User: The target is UPF0235 protein UT36_C0004G0022, from unclassified Candidatus Peregrinibacteria.

Target sequence: MDKTIPRYYRLKVIPKSSTTELVEIMSDGTLKIRVAAPPEKGKANAELIKFLSNHFGVLKTAITIVSGKSEPLKLIRITK

Starting nanobody: QVQLVESGGGLVQPGGSLRLSCAASGSGGIIVLMGWYRQAPGEQRESVASMAIDGIANYADSVKGRFTISRDNAKNTVALQMNSLKPEDTAVYYCHAQRQYLGRVDDYWGQGTQVTVSS

Model: The structures and binding effects here are model predictions, so experiments might show something different.

User: Numbering sequentially along each chain, what does Q98F in the binder's CDR3 do?

Model: It ranks far lower than the start. Gln98 hydrogen-bonds to the backbone of target Pro6 and Tyr8, whereas with phenylalanine the model cannot place the binder reliably. The ring cannot make those bonds and may also be too bulky. The starting sequence remains the working design.

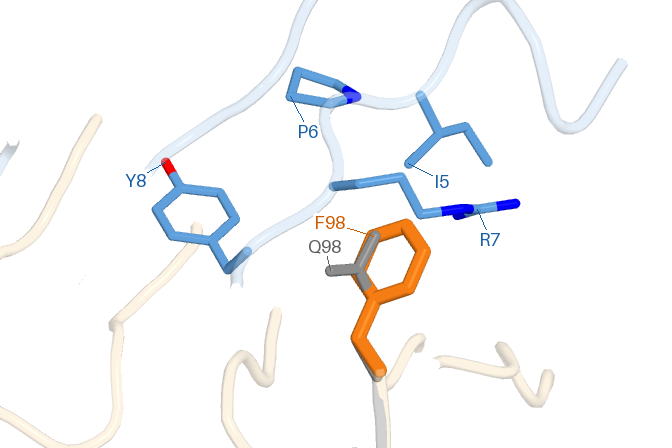
Q98F laid onto the earlier pose near target Ile5, Pro6, Arg7 and Tyr8, with the old side chain gray, the new one orange and target residues blue. The close-ups each come from a single predicted structure, whose polar contacts are dashed; the description keeps to bonds found in a majority of the models.

User: What about V105T, also in CDR3?

Model: This swap is expected to help. Valine rests against target Arg7 and Tyr9. Threonine keeps the Tyr9 contact and hydrogen-bonds to Arg7 through both backbone and side chain, while binder Gln98 gains packing against Arg7. A hydroxyl on a similarly shaped residue probably suits this partly polar spot. Thr105 joins the working design.

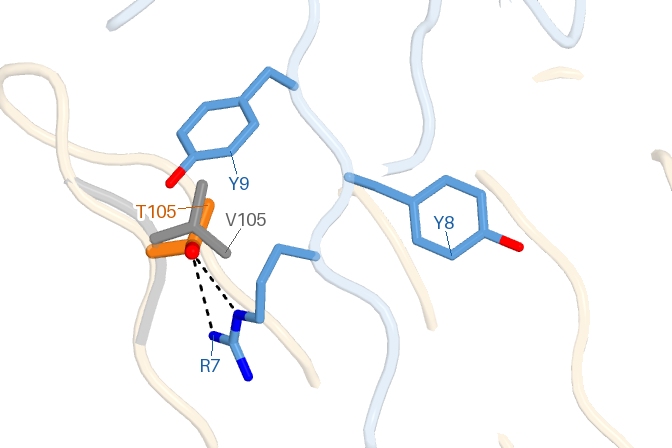
V105T beside target Arg7, Tyr8 and Tyr9.

User: And D54N in CDR2?

Model: Predicted affinity is lower, so Asp54 stays. Both residues hydrogen-bond to target Ser67 and lie against Ser67 and Leu75, so the contacts don't explain the drop. The negative charge may matter.

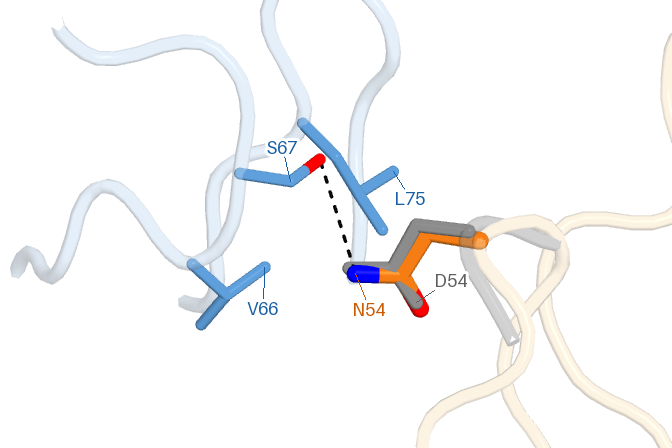
D54N with target Val66, Ser67 and Leu75.

User: How does I30V in CDR1 fare?

Model: It ranks about level with the working design. Isoleucine touches target Arg10, Asp28 and Thr30. The smaller valine keeps the packing on Arg10 and forms a hydrogen bond between its backbone and that of Asp28, perhaps an even trade. The binder keeps Ile30.

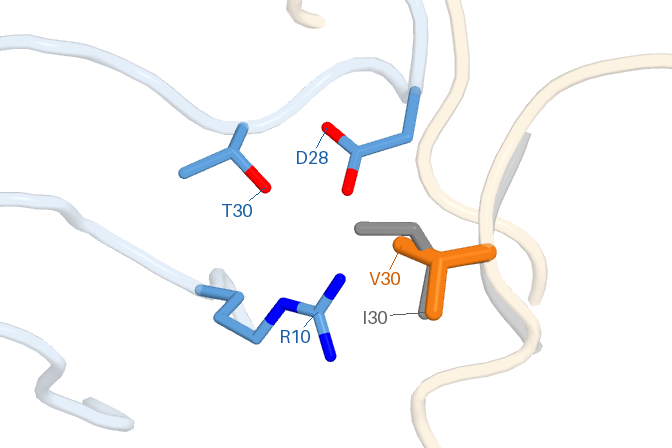
I30V near target Arg10, Asp28 and Thr30.

User: What happens with G103F in CDR3?

Model: The mutant comes out ahead in the prediction. Glycine only grazes target Tyr9, Ile25, Gly29 and Leu31. Phenylalanine settles against target Leu22, Leu31, Ile33, His55 and Phe56, and its backbone hydrogen-bonds to Tyr9. Binder Leu102 also gains contact with target Ile25. The ring seems to fill a largely hydrophobic pocket, shielding it from water. Phe103 is carried forward.

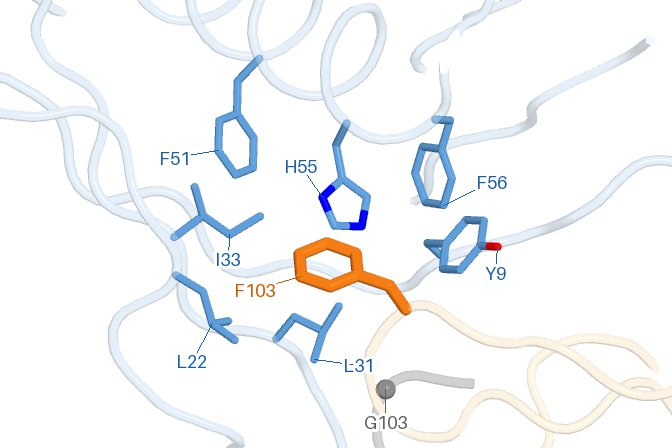
G103F among target Tyr9, Leu22, Leu31, Ile33, Phe51, His55 and Phe56.

User: What does V32L do in CDR1?

Model: It is expected to hurt badly. Valine sits against target Tyr8, and leucine reaches both Tyr8 and Tyr9, so no lost contact accounts for this. The longer, differently branched side chain may fit the space poorly. Val32 stays.

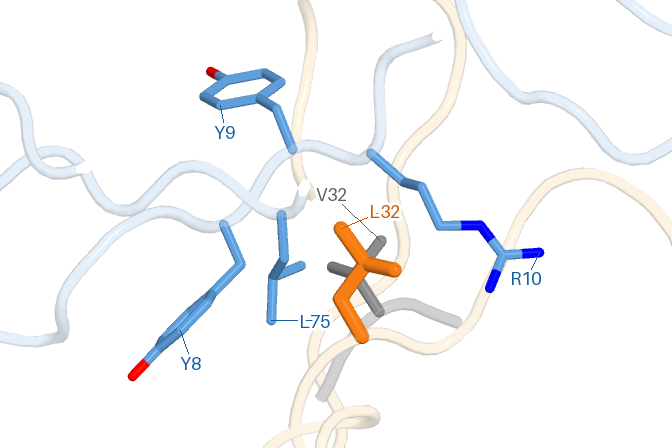
V32L beside target Tyr8, Tyr9, Arg10 and Leu75.

User: And I56S in CDR2?

Model: Predicted affinity is about the same. Isoleucine and serine each just brush target Val66, which suggests that size and polarity matter little here. The swap is not kept.

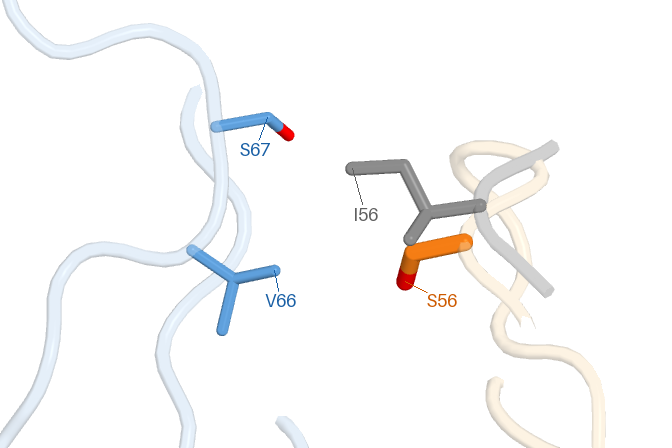
I56S near target Val66 and Ser67.

User: How about D107H in CDR3?

Model: By the model, this mutant is far less likely to bind. Asp107 forms a salt bridge with target Arg7. Histidine finds no lasting contact, and the binder sits differently on the target. Being mostly neutral, histidine cannot replace the charge pairing, which probably helps orient the binder. Asp107 remains.

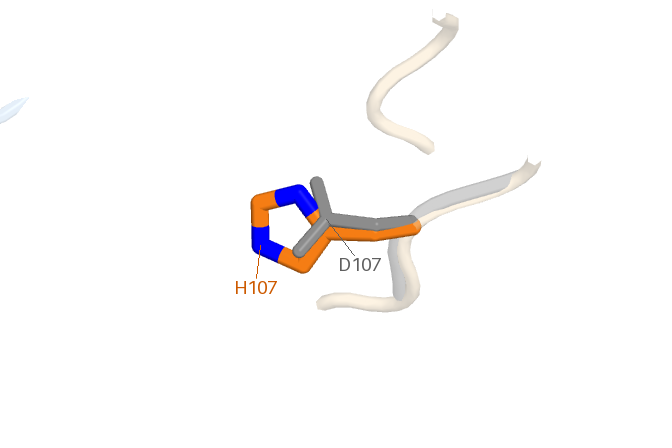
D107H with the old binder laid onto the new pose, where no target residue is close enough to be drawn.

User: What comes of Q100N in the same loop?

Model: It comes out far behind in the prediction. Glutamine hydrogen-bonds to the backbone of target Arg10 and Gly29. Asparagine bonds to the backbone of target Tyr8 instead, and both lean on Tyr9. Binder Thr105 gains packing against target Arg7, apparently too little to compensate. An amide one carbon shorter probably cannot bridge the original partners, so Gln100 stays.

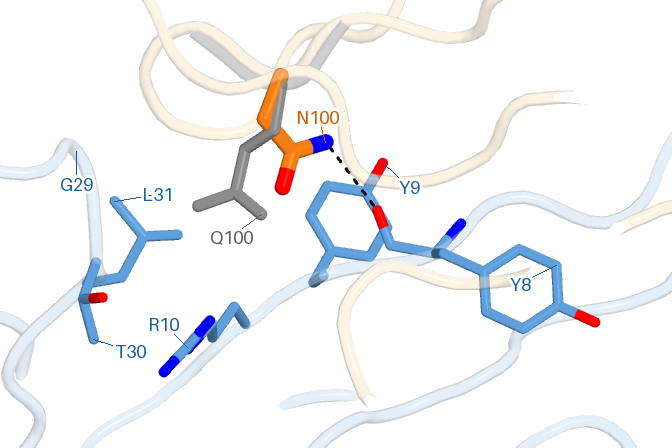
Q100N with target Tyr8, Tyr9, Arg10, Gly29, Thr30 and Leu31.

User: Back in CDR2, what about I56A?

Model: The ranking is essentially unchanged. Isoleucine's glancing touch on target Val66 gives way to no consistent contact. As with serine, this suggests the side chain contributes little. The working design retains Ile56.

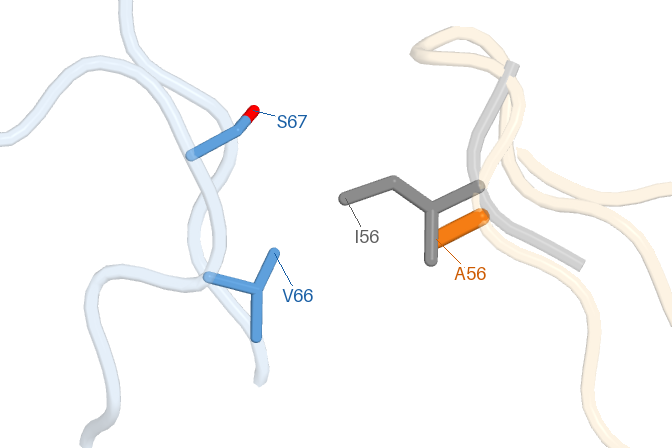
I56A near target Val66 and Ser67.

User: What does L102G do in CDR3?

Model: Predicted affinity is higher. Leucine lies against target Ile25, whereas glycine makes a main-chain hydrogen bond with the backbone of target Gly29. Binder Tyr101 now covers target Ile25, Asp28 and Gly29, although binder Ile30 loses contact with target Gly29, and binder Phe103 with target Ile33. Glycine's backbone freedom may let the loop settle more snugly while its neighbour takes over the packing. Gly102 enters the working design.

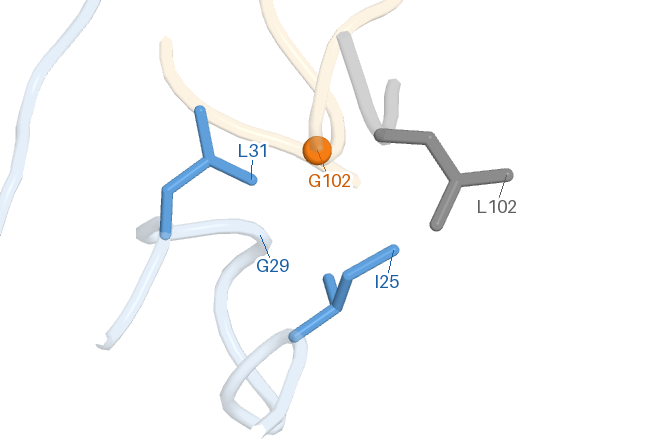
L102G beside target Ile25, Gly29 and Leu31.

User: And L33I in CDR1?

Model: It is expected neither to help nor to hurt. Either isomer meets target Tyr8. Binder Ile30 regains target Gly29, while binder Ala52, Ile53 and Asp54 lose their packing against target Tyr8, Leu75 and Ser67, respectively. These shifts seem to have little net effect, and Leu33 stays.

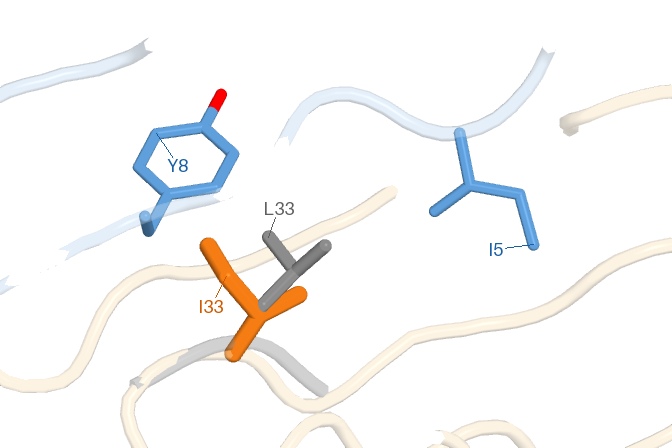
L33I with target Ile5 and Tyr8.

User: What if F103G puts glycine back in CDR3?

Model: That mutant ranks lower. Packing against target Leu22, Leu31, His55 and Phe56 and the backbone bond to Tyr9 give way to faint contacts. Binder Tyr101 also lets go of target Ile25, Asp28 and Gly29. Binder Gln100 gains packing on target Gly29, and binder Thr105 adds hydrogen bonds to target Arg7 and Tyr9, but these apparently cannot make up for an empty pocket. Phe103 is retained.

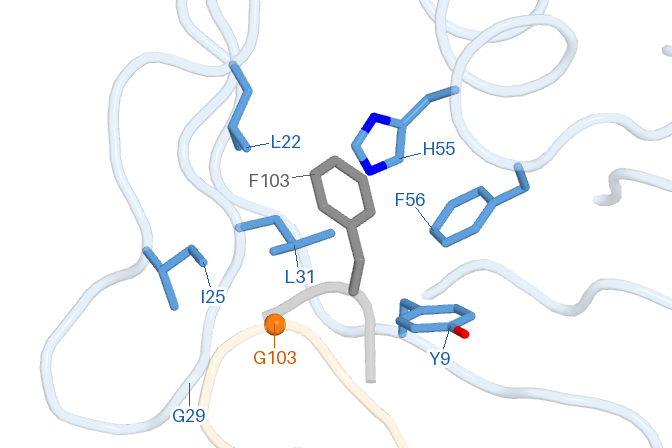
F103G among target Tyr9, Leu22, Ile25, Gly29, Leu31, His55 and Phe56.

User: How does Q98N in CDR3 compare?

Model: Predicted affinity is far lower. Glutamine bonds to the backbone of target Pro6 and Tyr8 and rests on Arg7, while asparagine hardly reaches Arg7 and Tyr8. Binder Thr105 also loses its hydrogen bond to that arginine. Together with the phenylalanine mutant, this suggests the position needs both an amide and enough length to deliver it. Gln98 stays.

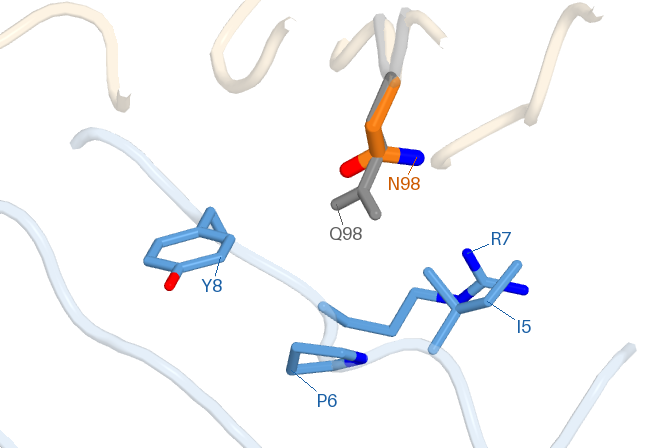
Q98N near target Ile5, Pro6, Arg7 and Tyr8.

User: What about A52I in CDR2?

Model: It comes out roughly even in the prediction. Isoleucine keeps alanine's contact with target Tyr8 and adds Leu75, but binder Asp54 loses its own contact with that leucine. The extra bulk may simply redistribute the packing. Ala52 remains.

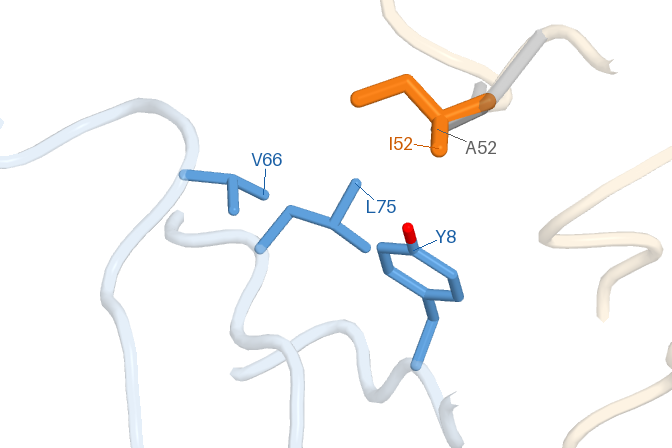
A52I with target Tyr8, Val66 and Leu75.

User: And G29K in the binder's CDR1?

Model: By the model, it is about as likely to bind as the working design. Glycine skims target Asp28, while lysine lies along it and hydrogen-bonds to the backbone of target Ser27. Binder Ile30 gains a backbone bond with target Asp28, and binder Tyr101 loses contact with that residue. The cost of holding a flexible lysine in place may offset the gains. The swap is not adopted.

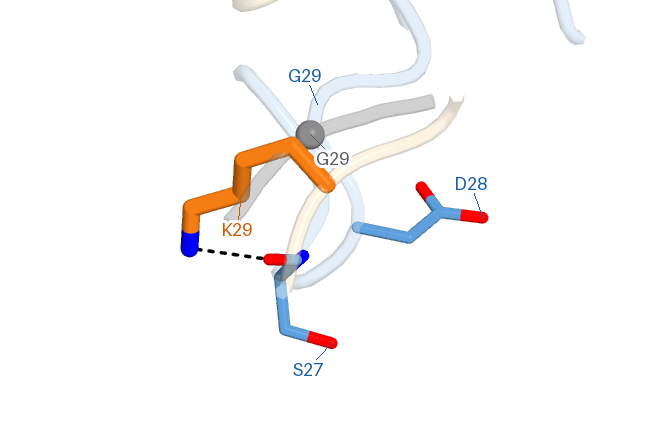
G29K beside target Ser27, Asp28 and Gly29.

User: Which design ranks highest overall?

Model: The working design carrying V105T, G103F and L102G. It ranks far higher than the start, and its interface is predicted with confidence.

Its sequence: QVQLVESGGGLVQPGGSLRLSCAASGSGGIIVLMGWYRQAPGEQRESVASMAIDGIANYADSVKGRFTISRDNAKNTVALQMNSLKPEDTAVYYCHAQRQYGFRTDDYWGQGTQVTVSS

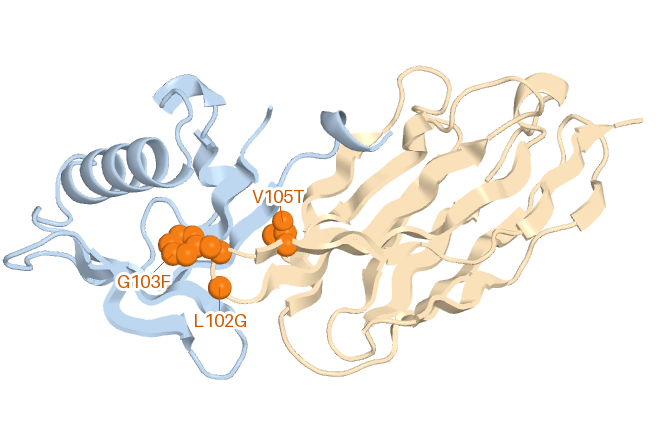
The whole final complex, with the target pale blue, the binder pale orange and side chains that differ from the start as orange spheres.

User: What does this target want from a binder?

Model: The predictions favor a CDR3 that grips the target from Pro6 to Arg10. That means glutamines at binder positions 98 and 100, long enough to reach their backbone partners, with threonine at 105 and a negatively charged aspartate at 107 to engage target Arg7. They also favor phenylalanine at 103 for the pocket formed by target Leu22, Leu31, His55 and Phe56. Next to it they prefer glycine at 102, with binder Tyr101 against target Ile25.

Outside CDR3, they favor a compact valine at 32 against target Tyr8, and aspartate over asparagine at 54 by target Ser67. Binder positions 29, 30, 33, 52 and 56 tolerate the swaps tried, with no clear gain. The predictions argue against shortening either glutamine, placing a ring at 98, removing the charge at 54 or 107, lengthening Val32 to leucine, or leaving the pocket empty.